Q: The target is an ABM domain-containing protein: MLLIIGTIRLPPDRLDEARPVMERMVRASRAEDGCLEYSYAQDVLDPGLIRITEVWRARPALDAHFRSPHLADWRASWPGLGIGERNLVLYEAGEAMPT
The starting antibody Fv, numbered sequentially along each chain, is: VH: QVQLVQSGAEVKKPGSSVKVSCKASGYTFTFYNIHWVRQAPGQGLEWMGIIEVLSGFKYYNQRFKGRVTITADESTSTAYMELSSLRSEDTAVYYCARGDNNDNYLDYWGQGTLVTVSS VL: DIVMTQTPLSLSVTPGQPASISCRSSQSFLYSNGNRRLHWYLQKPGQSPQLLIYKASNRASGVPDRFSGSGSGTDFTLKISRVEAEDVGVYYCMQADVSLATFGQGTKLEIK

Predicted complex (target, then binder):
């Protein structure tokens, strides 16, 4: 499995404007073949911090995601929404184990 | 032993194109970005563009107005920069540099490739 | 467009004396930490540039502790506490965003 975990930052007063854009991105990504998890979450202590969690079955699924129109649209929205301070890391993970 | 090794010097005529290669070694190629930076004789550094190797996203300095194309080949760990419609003012040393994935500081640089544009 | 302005553009220093180079961004980033975006490079004569300071204040590997960076917002400073002969070259600040990077004009440091 491939995990993408981290954060992005946006102006807190732009969150209402960003929400429908983020919703479209998340819904479209969750519909992709090989997407096991795709979540954006606001940090409860830091209203401008959006926590990102993605889980992809394998590299071909992640590569298809990188070529997707919805990711391109999302990336293009970043300057207008003031999105920055990207902190994302890719991990290669073994099989998920229930706890 | 991170290394970025660039292709050799080139002499080009105005109106032609040049493609410079940058072969990376000593690290996982998809974990970092590749930037291209040029330096005209006696001048400062000019940022040309970036490729995010993992995602394939590219961003260019608008000063080049679509004349720059940056690509990467994961299977050979090699990045490329192509500059088209060459002019005499494009005579410069062209550098590739590895950028941190999140903050894009350029921690390793290629040796540079001199491109001379003359009639 | 973001413009990075360095001052001075040229600096002549007696060995053992301090040096200070200023870098100013034309744009303030109200919603992000501008320090993450500011980096410094040294280009020694006849060499490729090398990373000196990243994220405003972090020394790159192998950089002596006589080099320090500071600043915030739009105003950043590189300091050399005691200049040595090996410090000659051109110093560049760079602001790097997600989709754009911009270098300052450079500051040439010479030994007097």
């Amino acid at each position: 499995m491939l995990l993408i975990i981290g954060t992005i930052r946006l102006p807190p007063d732009r969150l209402d404007e960003a929400r429908p854009v983020m919703e479209r991105m998340v819904r479209a990504s969750r519909a992709e073949d090989g997407c096991l998890e795709y979540s954006y979450a606001q940090d409860v202590l830091d209203p401008g911090l959006i926590r990102i969690t993605e889980v992809w079955r394998a590299r071909p699924a992640l590569d298809a995601h990188f070529r997707s129109p919805h990711l391109a649209d999302w990336r293009a929205s970043w300057p207008g929404l003031g999105i920055g301070e990207r902190n994302l890391v890719l991990y290669e993970a073994g099989e998920a184990m229930p706890t | 032993q991170v290394q970025l090794v660039q292709s050799g010097a080139e002499v080009k005529k105005p109106g032609s194109s040049v493609k410079v290669s940058c072969k990376a070694s000593g690290y996982t190629f998809t974990f970092y970005n590749i930037h291209w930076v040029r330096q005209a004789p006696g001048q400062g550094l000019e940022w040309m563009g970036i490729i995010e190797v993992l995602s394939g996203f590219k961003y260019y300095n608008q000063r080049f107005k679509g004349r720059v194309t940056i690509t990467a080949d994961e299977s050979t760990s090699t990045a490329y920069m192509e500059l088209s419609s060459l002019r005499s003012e494009d005579t410069a040393v062209y550098y590739c540099a590895r950028g941190d994935n999140n903050d894009n500081y350029l921690d390793y640089w290629g040796q540079g490739t001199l491109v001379t544009v003359s009639s | 467009d973001i413009v990075m302005t360095q001052t001075p553009l040229s600096l002549s220093v007696t060995p053992g004396q301090p040096a200070s180079i200023s870098c100013r961004s034309s744009q303030s980033f109200l919603y992000s930490n501008g320090n993450r975006r500011l980096h410094w490079y040294l280009q020694k004569p006849g060499q490729s540039p090398q990373l000196l300071i990243y994220k405003a204040s972090n020394r790159a590997s192998g950089v002596p502790d006589r080099f320090s960076g500071s600043g915030s917002g739009t105003d950043f400073t590189l300091k050399i506490s005691r200049v040595e002969a090996e410090d000659v070259g051109v110093y560049y600040c760079m602001q790097a965003d997600v989709s754009l990077a911009t270098f300052g004009q450079g500051t040439k440091l010479e030994i007097k």

A: Every structure and outcome here reflects a computed view of the interface rather than a laboratory measurement.

Q: The first candidate has tyrosine in place of VH Asn101, whose backbone hydrogen-bonds to target Arg86, and leucine in place of VL Arg37, which grazes target Gly84 and Glu85. What happens?

A: The modelled interaction gets stronger, and both substitutions are carried forward. The tyrosine keeps the backbone bond and lies against target Arg86, which also gains a salt bridge from VH Glu52. The leucine rests on target Glu85. Closer packing along this stretch probably helps, though neither substitution can be credited alone.

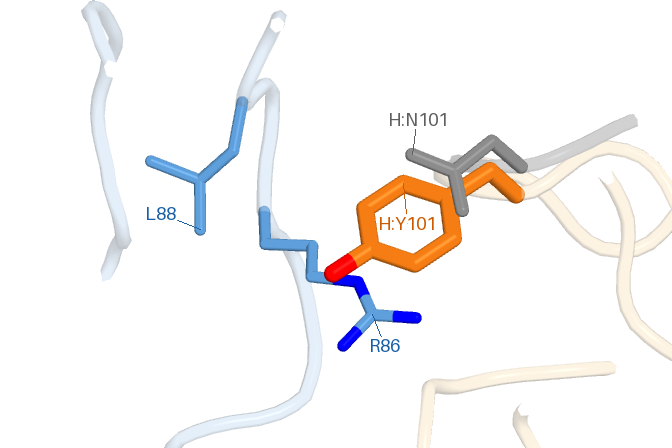
Tyrosine in place of VH Asn101 near target Arg86 and Leu88, with the old side chain gray, the new one orange and target residues blue. Dashes in these pictures mark polar contacts in a single prediction; the discussion ignores those that don't recur across predictions.

Q: What about tyrosine in place of VH Asn33, at the fringe of target Arg86, with lysine in place of VL Leu37, which rests on target Glu85?

A: The modelled interaction becomes much weaker, and no reliable binding arrangement emerges. Lysine might seem a natural partner for glutamate, but there are no contacts to show what either substitution does.

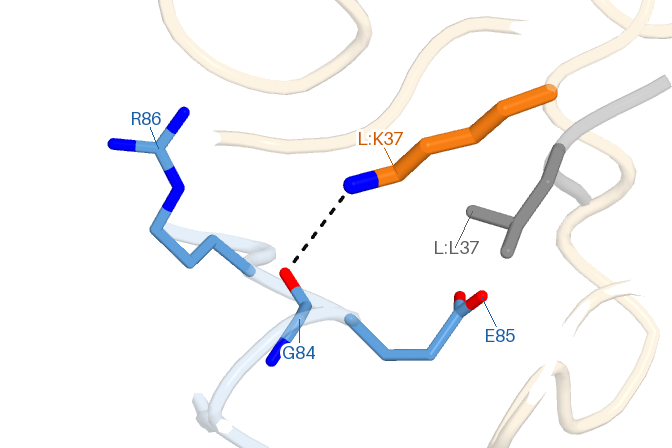
Lysine in place of VL Leu37, with target Gly84, Glu85 and Arg86.

Q: VH Ser55 touches target Phe66, VH Tyr59 skims target Arg75, and VL Leu37 meets target Glu85. Suppose threonine, glycine and glutamate take their respective places?

A: That greatly weakens the modelled interaction and leaves the antibody's placement uncertain. Glycine removes an aromatic ring, and glutamate could repel target Glu85, but both explanations are conjecture.

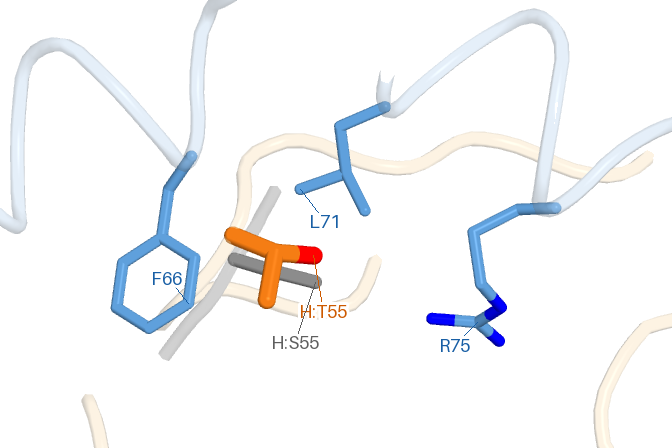
Threonine in place of VH Ser55, with target Phe66, Leu71 and Arg75.

Q: And threonine in place of VH Ser55, beside target Phe66, with proline in place of VL Asp97, which sits against target Gly84 from CDR-L3?

A: This pair strengthens the modelled interaction and joins the best design so far. Both positions keep their partners, while a salt bridge from VH Glu74 to target Arg59 disappears. The contacts do not readily explain the gain, although proline may steady its loop.

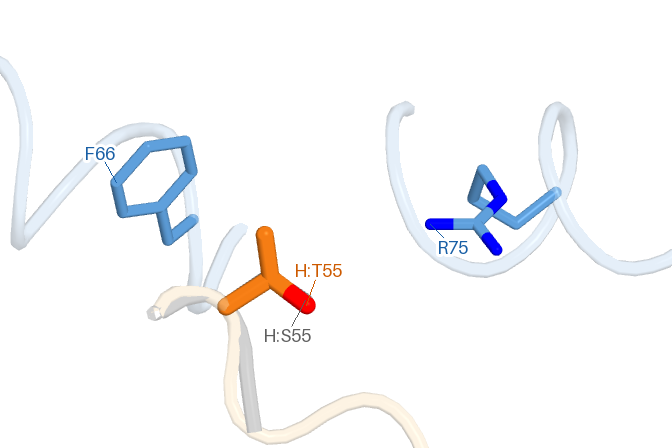
Threonine in place of VH Ser55, with target Phe66 and Arg75.

Q: Next is glutamate in place of VH Tyr101, which lies on target Arg86, and tryptophan in place of both VL Tyr31 and VL Arg36. The former covers target Arg9 through Pro12, and the latter contacts target Arg86 and Asn87.

A: The modelled interaction is far weaker, with no dependable structure of the complex. Two bulky rings may overcrowd CDR-L1, and the aromatic contact with target Arg86 is removed as well.

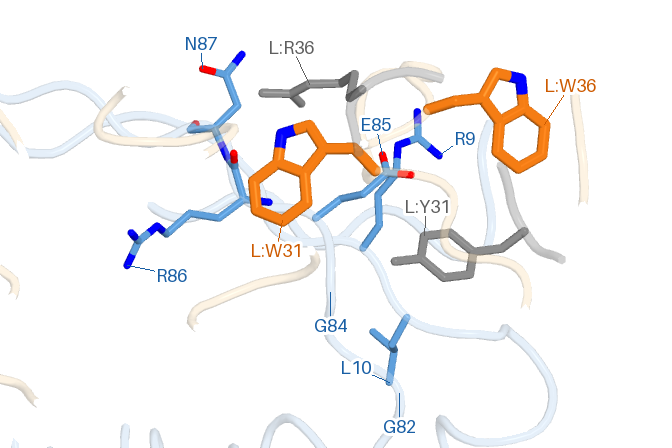
Tryptophans in place of VL Tyr31 and VL Arg36, overlaid on the earlier design's pose, with target Arg9, Glu85, Arg86 and Asn87.

Q: VH Glu52 forms salt bridges with target Arg75 and Arg86. What if serine takes its place, alongside tryptophan in place of VL Tyr31, which hydrogen-bonds to the backbone of target Arg9?

A: A large weakening of the modelled interaction follows, and the antibody cannot be placed reliably. Serine cannot balance the arginines' charge, a plausible cost, though the tryptophan may also contribute.

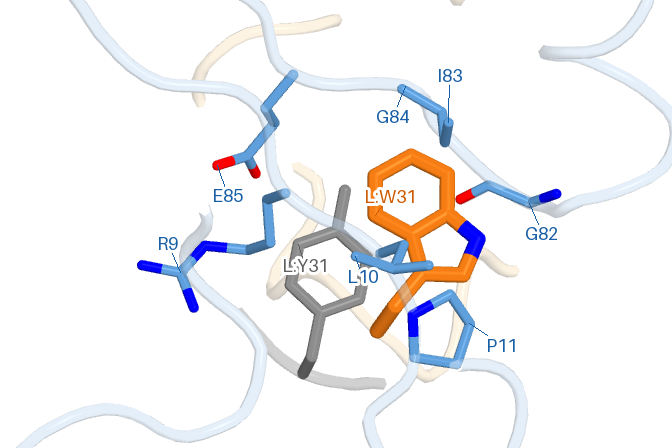
Tryptophan in place of VL Tyr31, with target Arg9, Leu10, Pro11 and Glu85.

Q: How does leucine in place of VH Phe57, which leans on target Arg75, fare with arginine in place of VL Leu37, next to target Glu85?

A: The modelled interaction gets much weaker. The leucine still meets target Arg75, and the arginine adds a salt bridge to target Glu85 and a hydrogen bond to the backbone of target Arg86. However, VL Arg36 loses its hold on target Arg86 and Asn87, so the new arginine may simply displace its neighbour.

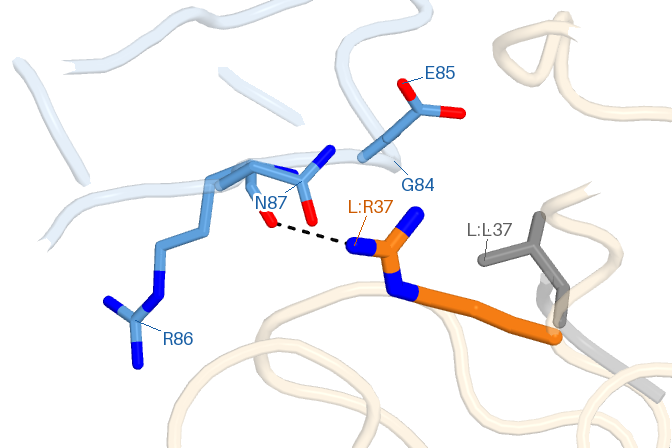
Arginine in place of VL Leu37, with target Gly84 through Asn87.

Q: Consider glutamine in place of VH Glu52, the partner of target Arg75 and Arg86, and alanine in place of VL Leu37, against target Glu85.

A: The modelled interaction weakens sharply, leaving no trustworthy arrangement to inspect. Glutamine has roughly glutamate's shape without its charge, which suggests that the charge matters, but shortening the leucine could also be responsible.

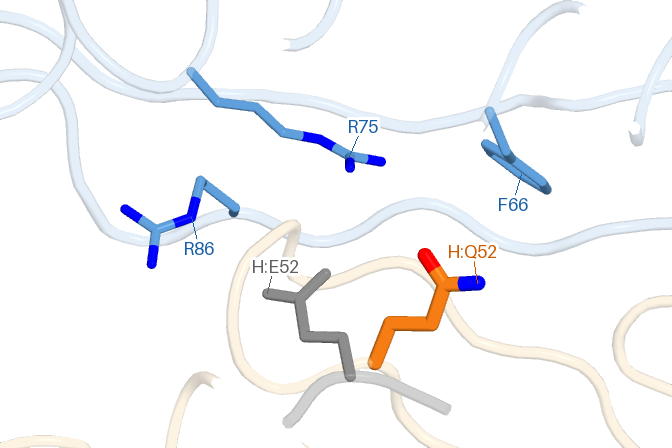
Glutamine in place of VH Glu52, with target Phe66, Arg75 and Arg86.

Q: What comes of arginine in place of both VL Tyr31, which lies along target Arg9 through Pro12, and VL Ser99, which hydrogen-bonds to target Arg75?

A: A weaker modelled interaction. VL Arg31 makes a salt bridge with target Glu85 but sits close to target Arg9, and VL Arg99 rests on target Pro79. Repulsion between like charges, plus lost contacts from VL Arg36, may outweigh the new bridge.

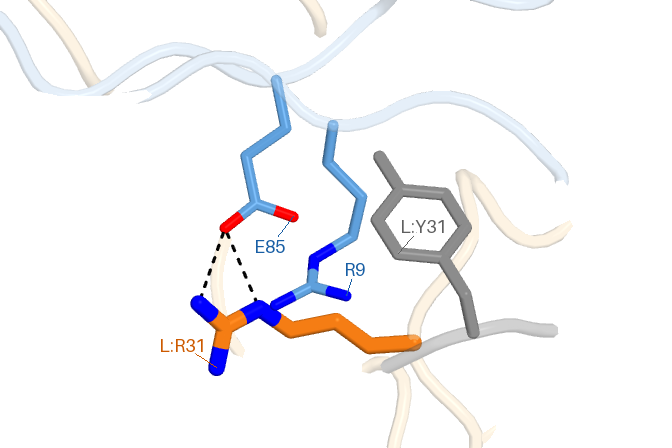
Arginine in place of VL Tyr31, with target Arg9 and Glu85 and the old binder overlaid on the new pose.

Q: Another candidate puts tryptophan in place of VH Phe57, against target Arg75, and lysine in place of VH Asp103, which only brushes target Arg86.

A: Here the modelled interaction weakens. The tryptophan retains the contact with target Arg75, while the lysine finds no lasting partner. VH Leu54 leaves target Phe66 and VL Arg36 leaves target Arg86 and Asn87, losses that contacts gained elsewhere apparently do not repay.

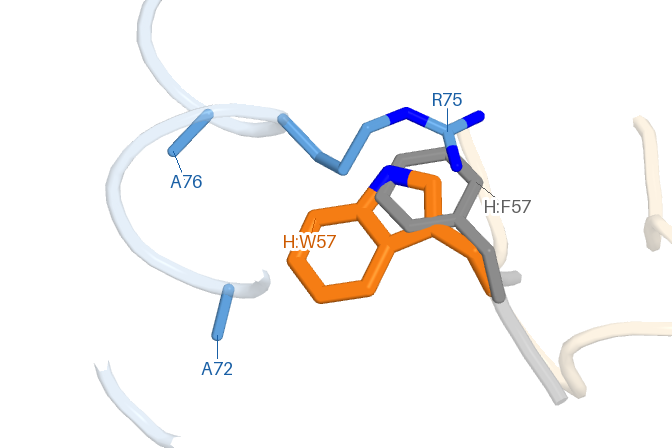
Tryptophan in place of VH Phe57, with target Ala72, Arg75 and Ala76.

Q: Take asparagine in place of VH Tyr101, threonine in place of VL Arg36 and glutamine in place of VL Leu100. The first two old residues contact target Arg86, while the leucine has no consistent target contact.

A: The modelled interaction comes out weaker. Asparagine preserves the backbone bond to target Arg86 but not the packing, and neither new VL residue engages the target steadily. VH Glu52 also loses its bridge to that arginine, so a looser grip there is the likely cause.

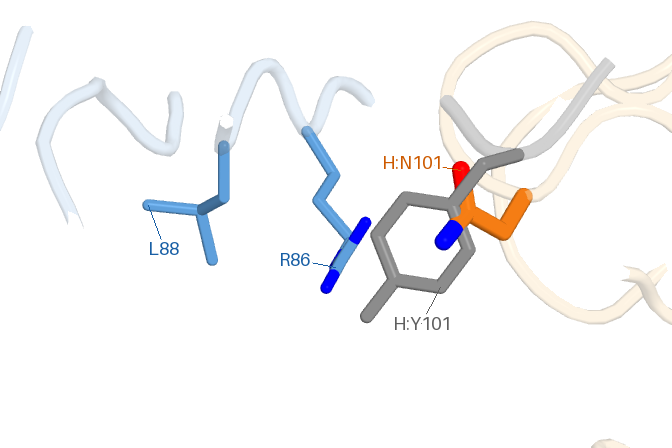
Asparagine in place of VH Tyr101, with target Arg86 and Leu88.

Q: What about serine in place of VH Thr55, on target Phe66, and proline in place of VL Phe29, on target Gly84?

A: Together they make the modelled interaction weaker. Serine still reaches target Phe66, whereas proline makes no stable contact. Losing the phenylalanine's packing or reshaping CDR-L1 could account for it.

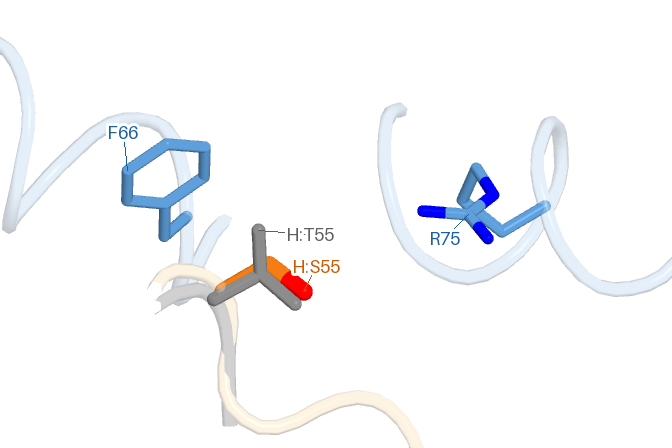
Serine in place of VH Thr55, with target Phe66 and Arg75.

Q: VL Tyr31 covers target Arg9 through Pro12, VL Ser32 hydrogen-bonds to target Glu85, and VL Val98 nestles among target Trp78 and Gly84 through Arg86. What if glycine, arginine and tryptophan replace them, in that order?

A: The modelled interaction is much weaker. The glycine and arginine scarcely reach the target. The tryptophan keeps target Trp78 and Gly84 but loses target Glu85 and Arg86. Thinner packing from both loops probably outweighs a new salt bridge between VL Arg36 and target Glu85.

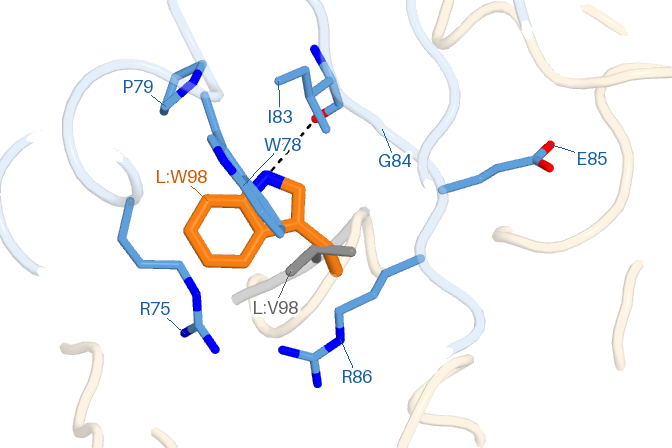
Tryptophan in place of VL Val98, with target Trp78, Gly84, Glu85 and Arg86.

Q: And asparagine in place of VH Tyr101, against target Arg86, with aspartate in place of VL Pro97, against target Gly84?

A: The modelled interaction gets far weaker, with no convincing placement. That suggests the tyrosine, the proline or both matter. Still, the starting design forms a predicted interface with the same asparagine and aspartate, so the size of the drop is unexplained.

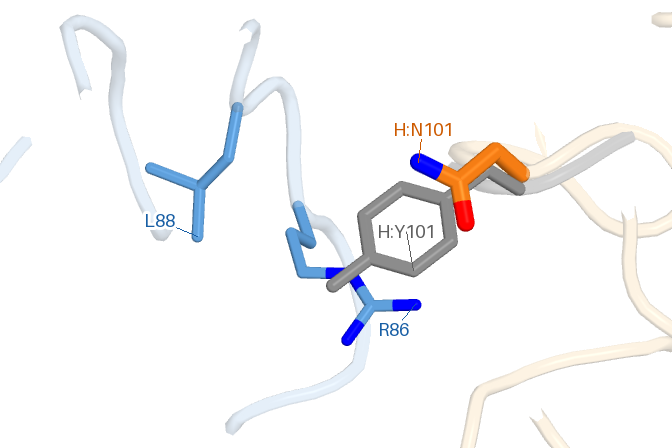
Asparagine in place of VH Tyr101, overlaid on the earlier design's pose, with target Arg86 and Leu88.

Q: Suppose asparagine in place of VH Tyr101 comes with tyrosine in place of VL Arg36 and arginine in place of VL Leu37. Between them, the old residues contact target Glu85 through Asn87.

A: This greatly weakens the modelled interaction, and the complex is too uncertain to read. All three substitutions alter contacts with one short target segment, so their costs may add up.

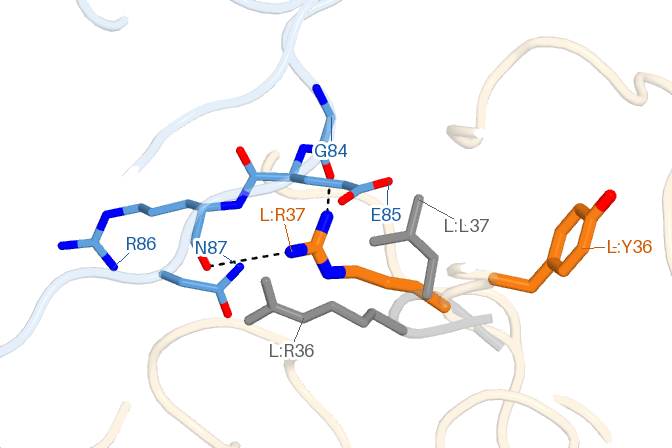
Arginine in place of VL Leu37 and tyrosine in place of VL Arg36, with target Gly84 through Asn87.

Q: How about tyrosine in place of VH Phe57, lysine in place of VL Asn35 and phenylalanine in place of VL Ser99? The old phenylalanine leans on target Arg75, the serine hydrogen-bonds to it, and the asparagine has no regular target partner.

A: The modelled interaction gets stronger, making this the best design so far. VH Tyr57 touches target Ala72 and Arg75 and hydrogen-bonds to the backbone of target Ala76. VL Lys35 lies along target Glu85 and Asn87, with hydrogen bonds to target Glu85 and the backbone of target Arg86. VL Phe99 settles against target Trp78, Pro79, Ile83 and Gly84. Covering that nonpolar patch and adding hydrogen bonds may both help, though their shares cannot be separated.

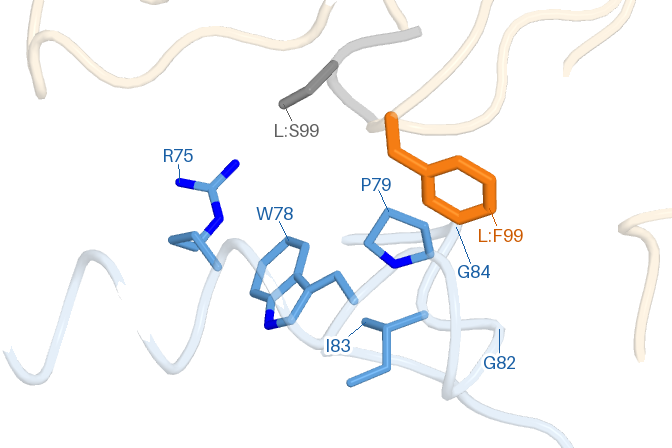
Phenylalanine in place of VL Ser99, with target Trp78, Pro79, Ile83 and Gly84.

Q: What happens with arginine in place of both VH Thr55, on target Phe66, and VL Gly34, which grazes target Arg9 and Glu85?

A: The modelled interaction becomes far weaker, and the antibody shifts on the target. VH Arg55 still touches target Phe66 but approaches target Arg75 and Arg86. VL Arg34 gains a salt bridge to target Asp46 yet presses against target Arg9. Charge repulsion at both sites is a likely reason.

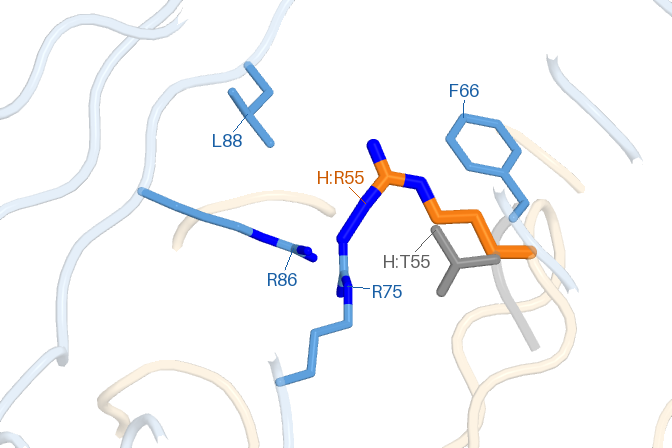
Arginine in place of VH Thr55, with target Phe66, Arg75, Arg86 and Leu88.

Q: Which design is best overall?

A: The one carrying VH Thr55, Tyr57 and Tyr101 with VL Lys35, Leu37, Pro97 and Phe99. Its modelled interaction is far stronger than the starting design's, and its interface is predicted with confidence. Its sequence is: VH: QVQLVQSGAEVKKPGSSVKVSCKASGYTFTFYNIHWVRQAPGQGLEWMGIIEVLTGYKYYNQRFKGRVTITADESTSTAYMELSSLRSEDTAVYYCARGDYNDNYLDYWGQGTLVTVSS VL: DIVMTQTPLSLSVTPGQPASISCRSSQSFLYSNGKRLLHWYLQKPGQSPQLLIYKASNRASGVPDRFSGSGSGTDFTLKISRVEAEDVGVYYCMQAPVFLATFGQGTKLEIK

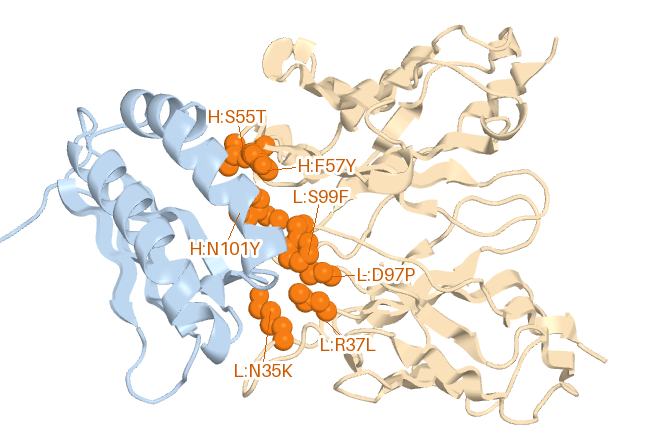
The whole final complex, with the target pale blue, the binder pale orange and side chains that differ from the start as orange spheres.

Q: What does this target want from a binder?

A: The predictions favor surrounding target Arg75 and Arg86 with an acid at VH 52 and tyrosines at VH 57, 59 and 101, while VH Leu54 and Thr55 cover target Phe66. They favor nonpolar side chains at VL 97 to 99, including an aromatic ring at VL 99, for the patch around target Trp78 and Gly84. Along target Glu85 through Leu88, they favor packing and backbone hydrogen bonds, supplied between them by VL Lys35, VL Leu37 and VH Asn102. VL Tyr31 adds a ring against target Pro11.

They disfavor placing positive charge beside target Arg9, Arg75 or Arg86, neutralizing VH Glu52, and trading existing contacts for a salt bridge to target Glu85. Because the substitutions come in groups, each preference at a single position remains an inference.